Biochemist: We start with a 94-residue minibinder against NGG1p interacting factor NIF3 from Bacteriovoracales.

The target sequence is: MVKLVFYIPKNEEKPVLDAIFAAGAGQIGNYINCCFKTEGFGQFMAKVGANPKIGKINELETVVEYRIETICPKSKLDDVLVALRKTHPYEEPAIDVFELYNKI

The starting design is: MTFEELIEKAREEMKEFGEPEATEVFLEFLRSAYEVFLEGKGELDEEFVIKRAKKAAYAAAIFLGLDPSNPKDREIMEKIEELGKKYLLELKNQ

Here is the predicted structure of the unmutated complex.
């Protein structure tokens, strides 16, 4: 089992979550579509060479985002990551994967 | 045509592909695109429409069990992508 963490603008998460759950994420025992959402503020500054859809070059931007946490089997991780990258609104989304202690 | 009337029209056209969950996830990508447009965070320009339609088609393909590397399955995904482009352009005119 791994924990998958990614960030997504508020109001764009539902169909992306549906896609990764269909790919094999989010099952805990007999419960499906499991995740935890934390609302927060992502920030970035676009440098020269970026093509920002939000904000201006060299200006700090803050966007309301969800930090999404879910789990998936290692055997499904590749399919889940493909689904996430293919459906995520950002071309370079922040994605973190953590191996879970297997006695839990 | 209202947004909800357009969504129902897209729902009817998606029925030919079968799986109701594929239809619903496809429509969610249209709805989220409209919300981004209404919030002024983006335009429904050609680049955005093409990218969002591909995302909608890919998500629908997962529920349909389609393999993107299979040529016949890619033809189906392309049909769904064209529907996505069609309806995203109609949303722009709302």
């Amino acid at each position: 089992m791994v924990k998958l963490v990614f960030y997504i603008p508020k109001n764009e998460e539902k169909p992306v979550l549906d896609a990764i759950f269909a790919a094999g994420a989010g099952q805990i025992g007999n419960y499906i579509n499991c995740c935890f959402k934390t609302e927060g503020f992502g920030q970035f500054m676009a440098k020269v060479g970026a093509n920002p859809k939000i904000g201006k070059i060299n200006e700090l931007e803050t966007v309301v985002e969800y930090r999404i946490e879910t789990i998936c089997p290692k055997s499904k991780l590749d399919d889940v990551l493909v689904a996430l990258r293919k459906t995520h609104p950002y071309e370079e989304p922040a994605i973190d994967v953590f191996e879970l202690y297997n006695k839990i | 045509m209202t947004f909800e009337e357009l969504i129902e029209k897209a729902r009817e056209e998606m029925k030919e592909f079968g799986e109701p969950e594929a239809t619903e996830v496809f429509l969610e990508f249209l709805r989220s695109a409209y919300e981004v447009f209404l919030e002024g965070k983006g335009e429904l320009d050609e680049e955005f429409v093409i990218k969002r339609a591909k995302k909608a088609a890919y998500a629908a393909a997962i529920f349909l069990g389609l393999d993107p590397s299979n040529p016949k399955d890619r033809e189906i995904m392309e049909k769904i992508e064209e529907l996505g482009k069609k309806y995203l352009l109609e949303l722009k005119n709302q």

How does it sit on the target?

Structural biologist: All the structures and binding effects we discuss are computed predictions, not laboratory measurements. The binder presents its second and third helices. From helix 2, Val25, Glu28 and Phe29 gather around target Pro15, Val36 rests on target Glu12, and Glu39 hydrogen-bonds to target Asn11.

From helix 3, Lys51 and Arg52 form salt bridges with target Glu91 and Glu12, respectively. Binder Lys55 meets target Thr87 and His88, and binder Tyr58 lies against target Lys86. Further along, binder Ile62 and Phe63 cover target Asp18, Ala19 and Ala22.

Biochemist: Taking that as the current lead, what happens with glutamate in place of its Lys55?

Structural biologist: The variant is far less likely to bind, by the model. The lysine lies against target Thr87 and hydrogen-bonds to the backbone of target His88. Glutamate is shorter and cannot donate that bond, which may be why no reliable bound arrangement emerges.

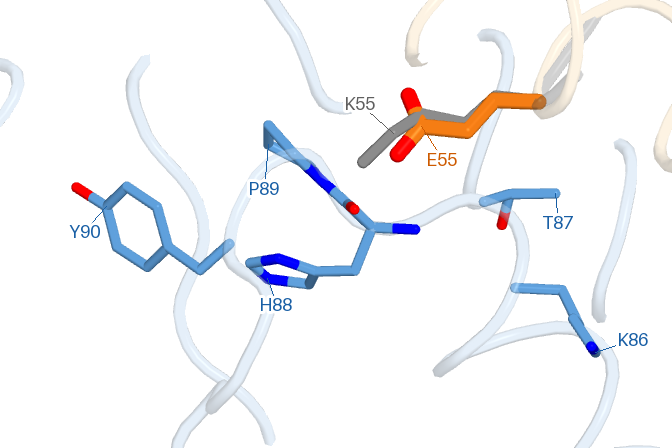
Glutamate (new, orange) in place of Lys55 (old, gray), overlaid on the earlier pose beside target residues Lys86 to Tyr90 (blue). Only one of the repeated predictions is pictured each time, with dashes for its possible hydrogen bonds; the discussion ignores those that don't recur across predictions.

Biochemist: And tyrosine in place of Glu35?

Structural biologist: By the model, this one is more likely to bind, and it becomes the current lead. The glutamate, on helix 2, only grazes target Asn11, and the tyrosine makes no lasting contact, so the contacts don't explain the gain. Tyr35 is carried forward.

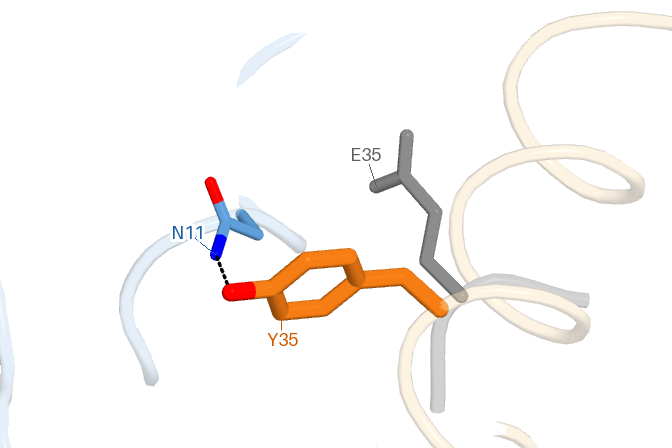
Tyrosine in place of Glu35, near target Asn11.

Biochemist: What about leucine in place of Val25, with methionine in place of Lys41?

Structural biologist: The pair makes binding less likely in the model. Leucine extends valine's contact with target Pro15 to Asp18 and Ala19, while the loop methionine loses lysine's faint touch on target Lys53 and Ile54. Binder Glu28 trades its packing for a salt bridge to target Lys14 but nears target Asp18, and binder Arg52 nears target Lys53. Those like charges may outweigh the added packing, though neither substitution is isolated.

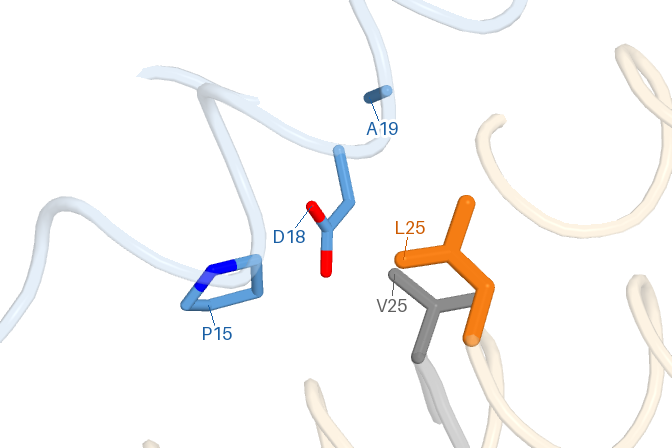
Leucine in place of Val25, with target Pro15, Asp18 and Ala19.

Biochemist: What does glutamate in place of Leu89 do?

Structural biologist: The variant is about as likely to bind, by the model, so the current lead stays. This position is on helix 4, where neither side chain keeps contact with the target.

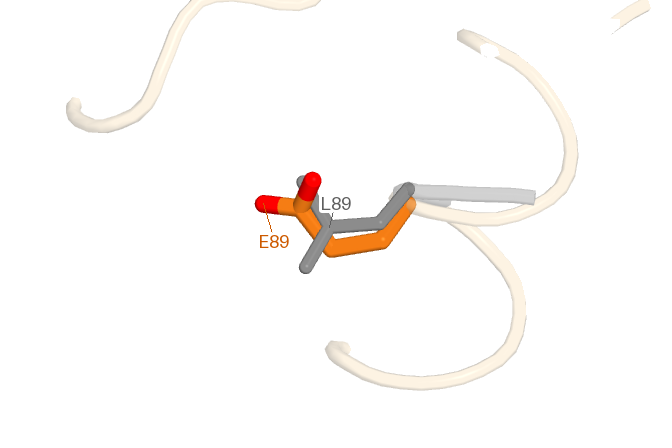
Glutamate in place of Leu89, with no target residue close enough to show.

Biochemist: How about glutamate in place of Phe63?

Structural biologist: Predicted binding becomes far less likely. The ring rests on target Asp18 and Ala22, whereas the variant has no dependable placement. Losing that nonpolar cover and putting a negative charge beside an aspartate could both contribute.

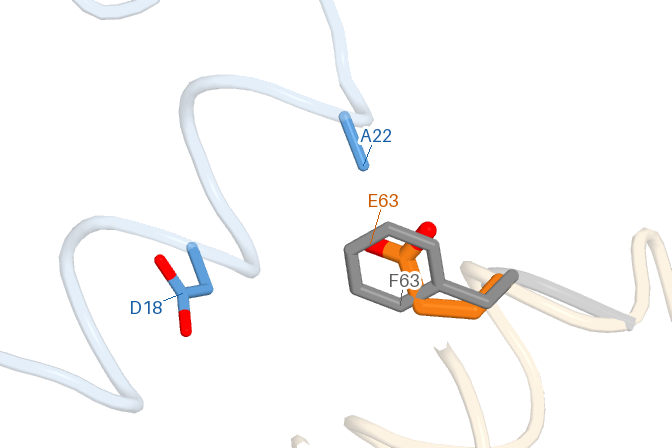
Glutamate in place of Phe63, overlaid on the earlier pose beside target Asp18 and Ala22.

Biochemist: And phenylalanine in place of Glu47?

Structural biologist: That is less likely to bind, by the model. The glutamate on helix 3 brushes target Asn51, while the ring finds no steady partner. Elsewhere, binder Phe29 loses the contact it has with target Val16 in the current lead, perhaps through a small shift in seating.

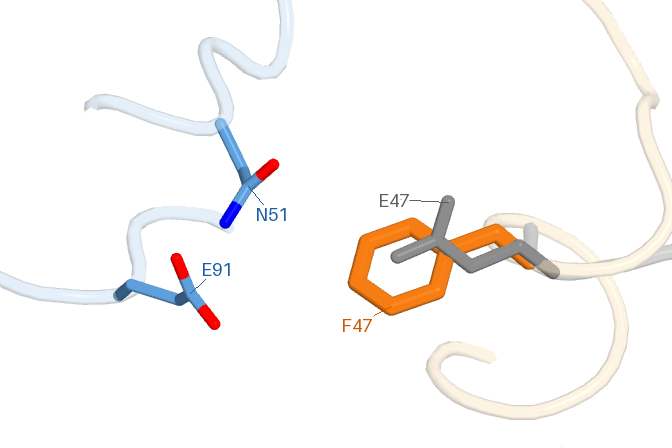
Phenylalanine in place of Glu47, with target Asn51 and Glu91.

Biochemist: Suppose we have leucine in place of both Phe29 and Glu47?

Structural biologist: The model makes that variant far less likely to bind. Binder Phe29 spans target Pro15, Val16 and Thr87, and with the leucines no convincing complex forms. Losing the broad ring is a plausible cause, but the substitution at position 47, near target Asn51, may share the blame.

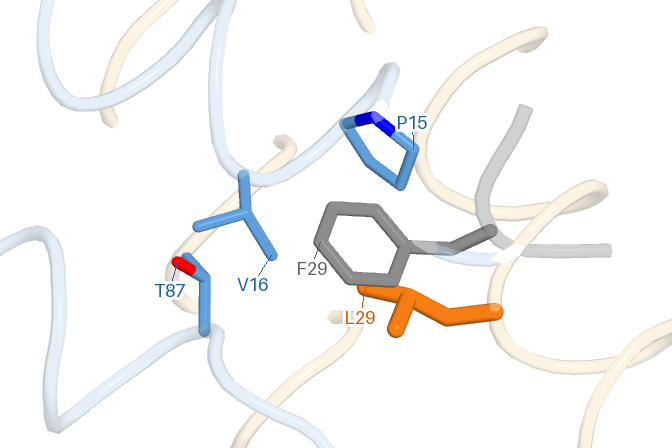
Leucine in place of Phe29, with target Pro15, Val16 and Thr87.

Biochemist: What happens with tryptophan in place of Lys41?

Structural biologist: Binding is less likely, by the model. The loop lysine only skims target Lys53 and Ile54, whereas tryptophan settles against target Ile54 and Val63. The contacts don't explain the decline, but they show that extra packing need not improve a design.

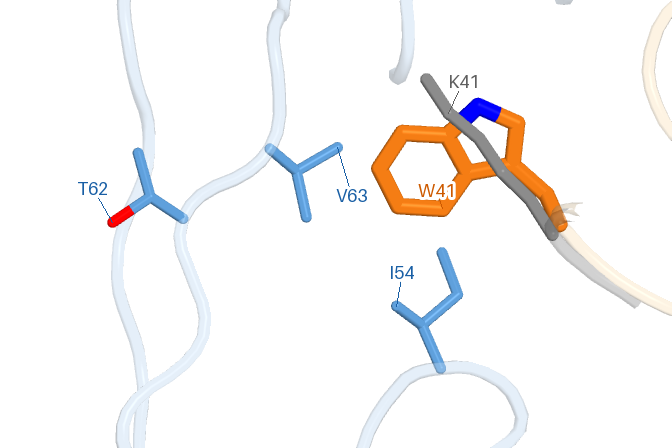
Tryptophan in place of Lys41, with target Ile54, Thr62 and Val63.

Biochemist: And valine in place of Phe29?

Structural biologist: By the model, it is far less likely to bind. The variant has no reliable fit, and here position 29 alone is responsible. Valine is nonpolar too, but probably too short to bridge target Pro15, Val16 and Thr87 as the ring does.

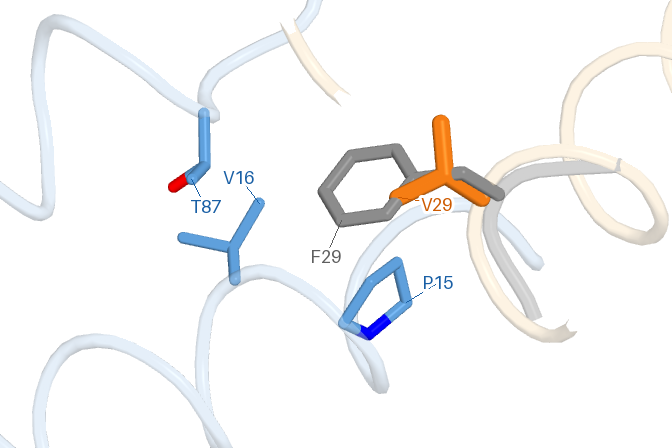
Valine in place of Phe29, with target Pro15, Val16 and Thr87.

Biochemist: What about glutamate in place of Lys51, plus histidine in place of Phe63?

Structural biologist: Together they make predicted binding far less likely, leaving the binder's placement uncertain. Binder Lys51 sits near the like charge of target Lys53 but pairs with target Glu91, which glutamate would be expected to repel. Histidine offers target Asp18 and Ala22 a smaller, more polar ring. Either substitution could be costly.

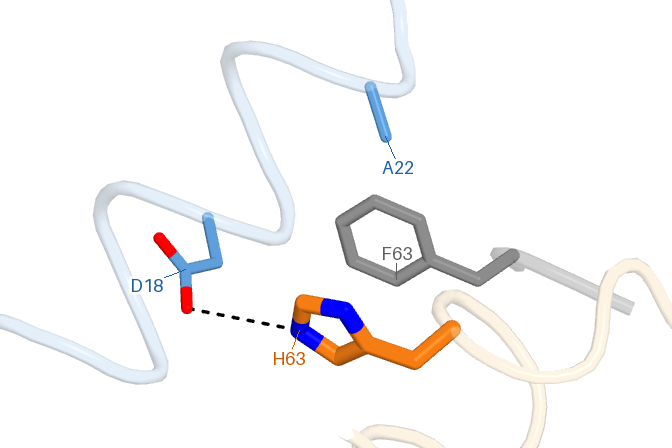
Histidine in place of Phe63, with target Asp18 and Ala22.

Biochemist: How does arginine in place of Glu39 fare alongside phenylalanine in place of Tyr58?

Structural biologist: The variant is far less likely to bind, by the model, and has no well-defined complex. In the current lead, Glu39 only just reaches target Asn11, and Tyr58 leans on target Lys86. One substitution reverses a charge and the other removes a hydroxyl, but these contacts don't reveal which matters.

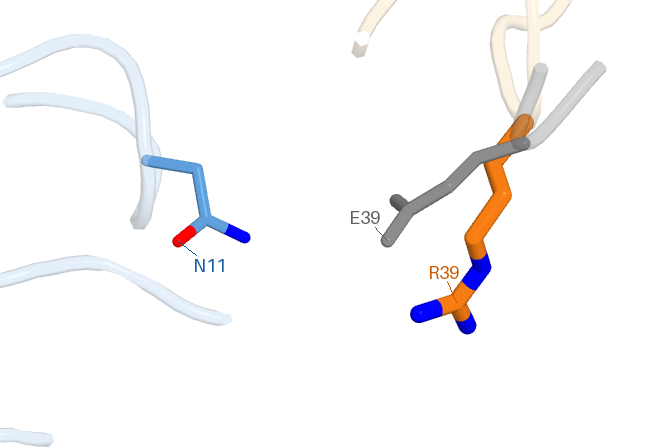
Arginine in place of Glu39, overlaid on the earlier pose beside target Asn11.

Biochemist: And threonine in place of Tyr35, with methionine in place of Ile62?

Structural biologist: In the model, binding becomes far less likely. Yet threonine gains contact with target Asn11, and methionine keeps isoleucine's partners, target Ala19 and Ala22, while adding Ala23 and Ala83. Binder Phe29 does lose target Val16. The longer methionine might disturb the fit, but the variant also gives up the helpful Tyr35.

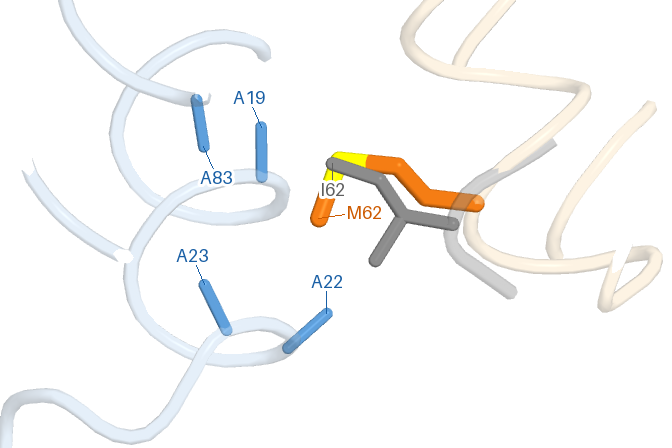
Methionine in place of Ile62, with target Ala19, Ala22, Ala23 and Ala83.

Biochemist: What does arginine in place of Glu47 do?

Structural biologist: It leaves the design less likely to bind, by the model. The light touch on target Asn51 disappears, binder Phe29 loses target Val16, and binder Lys55 no longer nestles against target His88. Binder Arg52 also approaches the like charge of target Lys53. As with phenylalanine here, the cost may be indirect.

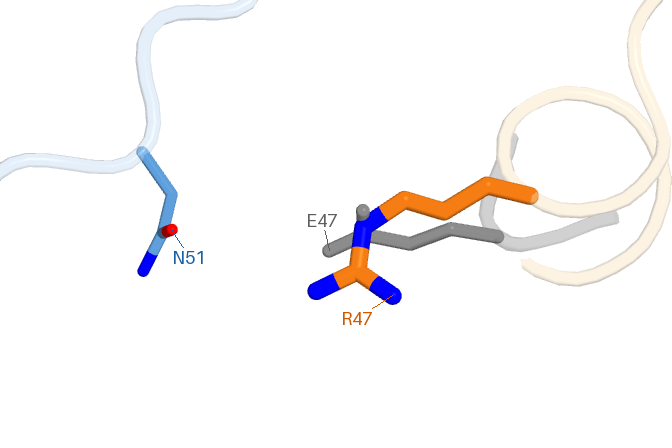
Arginine in place of Glu47, near target Asn51.

Biochemist: And alanine in place of Ile62?

Structural biologist: That variant is predicted to be far less likely to bind. Isoleucine covers target Ala19 and Ala22, and without it there is no trustworthy docking. Those target side chains are so small that the binder probably has to supply the bulk between the helices.

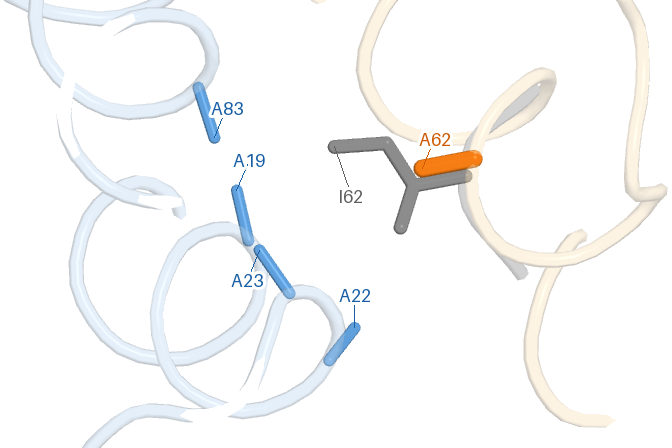
Alanine in place of Ile62, with target Ala19, Ala22, Ala23 and Ala83.

Biochemist: How about tryptophan in place of Lys55?

Structural biologist: Binding is far less likely, by the model. Lysine's slender chain runs along target Thr87 and His88 and brings its amino group to the His88 backbone. A bulky, rigid indole presumably cannot reproduce that geometry, and the variant finds no clear seat.

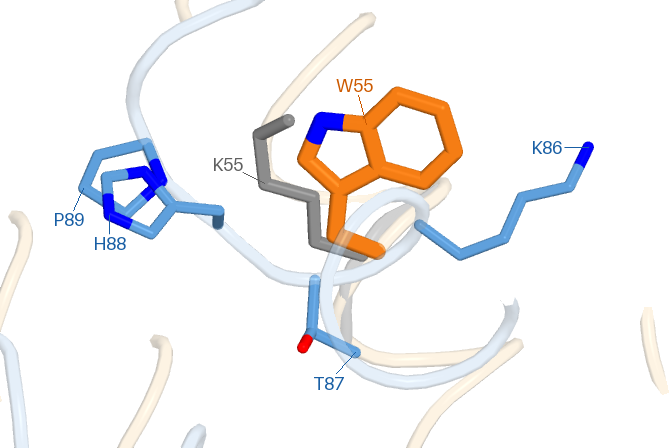
Tryptophan in place of Lys55, overlaid on the earlier pose beside target Lys86 to Pro89.

Biochemist: What of glutamine in place of Lys55, with serine in place of Ala59?

Structural biologist: The model again makes binding far less likely, with no reliable arrangement. Glutamine could donate a hydrogen bond to target His88 but lacks lysine's reach and charge. Serine adds polarity where binder Ala59 lightly meets target Ala19 and Thr87. The result fits a need for lysine without isolating it.

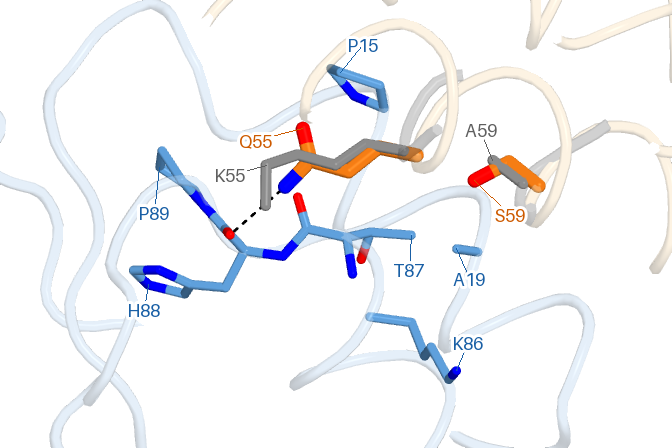
Glutamine in place of Lys55 and serine in place of Ala59, with target residues including Ala19, Thr87 and His88.

Biochemist: And serine in place of Ala59, with lysine in place of Phe63?

Structural biologist: This pair is far less likely to bind, by the model, and its position on the target is unresolved. Lysine might in principle pair with target Asp18, but it lacks the flat face that covers that residue and Ala22. The serine's share is unknown.

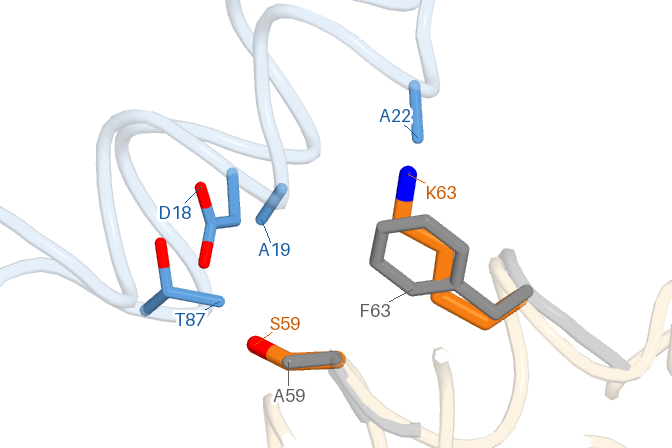
Lysine in place of Phe63 and serine in place of Ala59, overlaid on the earlier pose beside target Asp18, Ala19, Ala22 and Thr87.

Biochemist: What about serine in place of Tyr35, with leucine in place of Ala59?

Structural biologist: By the model, the variant is far less likely to bind, and no credible complex appears. Alanine already grazes target Ala19 and Thr87, so leucine may crowd them. Losing Tyr35 could matter too, although it holds no steady contact in the current lead.

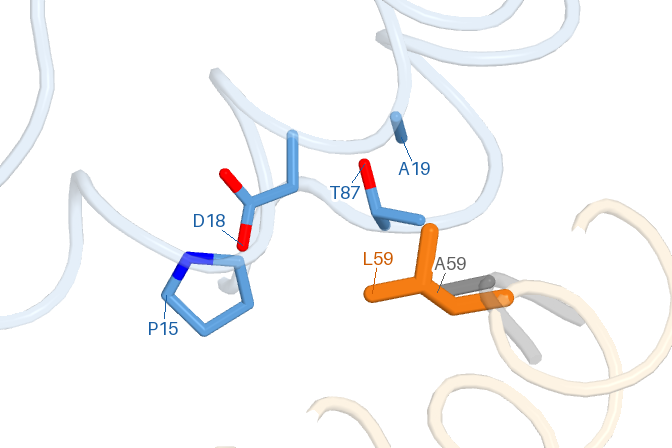
Leucine in place of Ala59, with target Pro15, Asp18, Ala19 and Thr87.

Biochemist: And glycine in place of Glu28, with methionine in place of Leu64?

Structural biologist: This variant is far more likely to bind, by the model, and becomes the current lead. Glutamate presses on target Lys14 and Pro15, whereas glycine only brushes Pro15. Neither side chain at binder position 64 keeps a target contact, and binder Ile62 loses target Ala19. Removing a carboxylate might ease crowding or repulsion near target Asp18, or methionine might adjust the binder's own packing. Neither substitution can take the credit alone.

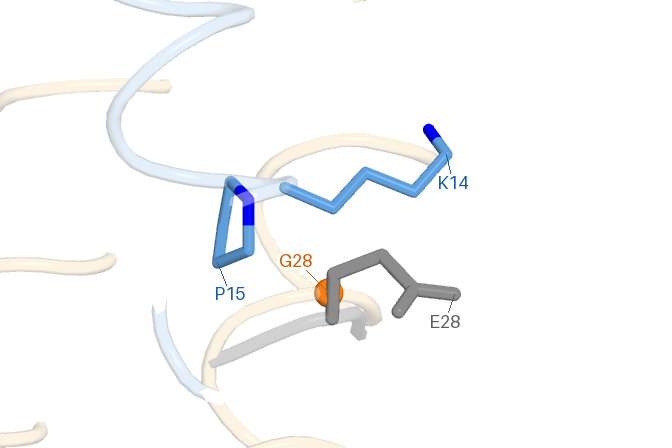
Glycine in place of Glu28, with target Lys14 and Pro15.

Biochemist: Which design comes out best overall?

Structural biologist: That one, carrying Gly28, Tyr35 and Met64. By the model, it is far more likely to bind than the starting design. Its interface is confidently predicted, with Tyr35 now against target Asn11 and Ile62 against target Ala22 and Ala83.

Its sequence is: MTFEELIEKAREEMKEFGEPEATEVFLGFLRSAYYVFLEGKGELDEEFVIKRAKKAAYAAAIFMGLDPSNPKDREIMEKIEELGKKYLLELKNQ

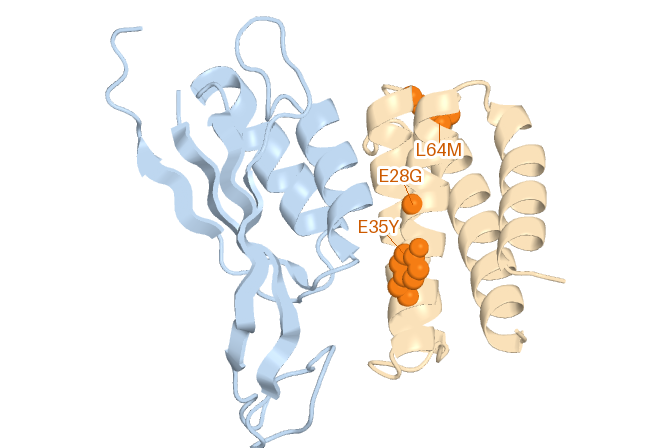
The final complex, with the target pale blue, the binder pale orange and side chains that differ from the start as orange spheres.

Biochemist: So what does this target want from a binder?

Structural biologist: The predictions favor well-fitted nonpolar side chains beside a precisely placed lysine. Single substitutions give the clearest support for a broad ring at binder position 29 over target Pro15, Val16 and Thr87, and for lysine at 55 reaching the target His88 backbone. They also support isoleucine's bulk at 62 against the target's alanines, and phenylalanine at 63 over target Asp18 and Ala22.

Around these, the best design keeps Val25 on target Pro15, Val36 and the positive Arg52 at target Glu12, and Tyr58 on target Lys86. The predictions also favor tyrosine at 35, Gly28 and Met64 as a pair, and leaving Lys41 and Glu47 alone. Keeping Ala59 small seems prudent, although it only changes alongside other residues.

They disfavor shrinking Phe29 or Ile62, putting a charge at 63, and replacing Lys55. Extra contact is no goal in itself, since several variants touch more of the target yet are predicted to be less likely to bind.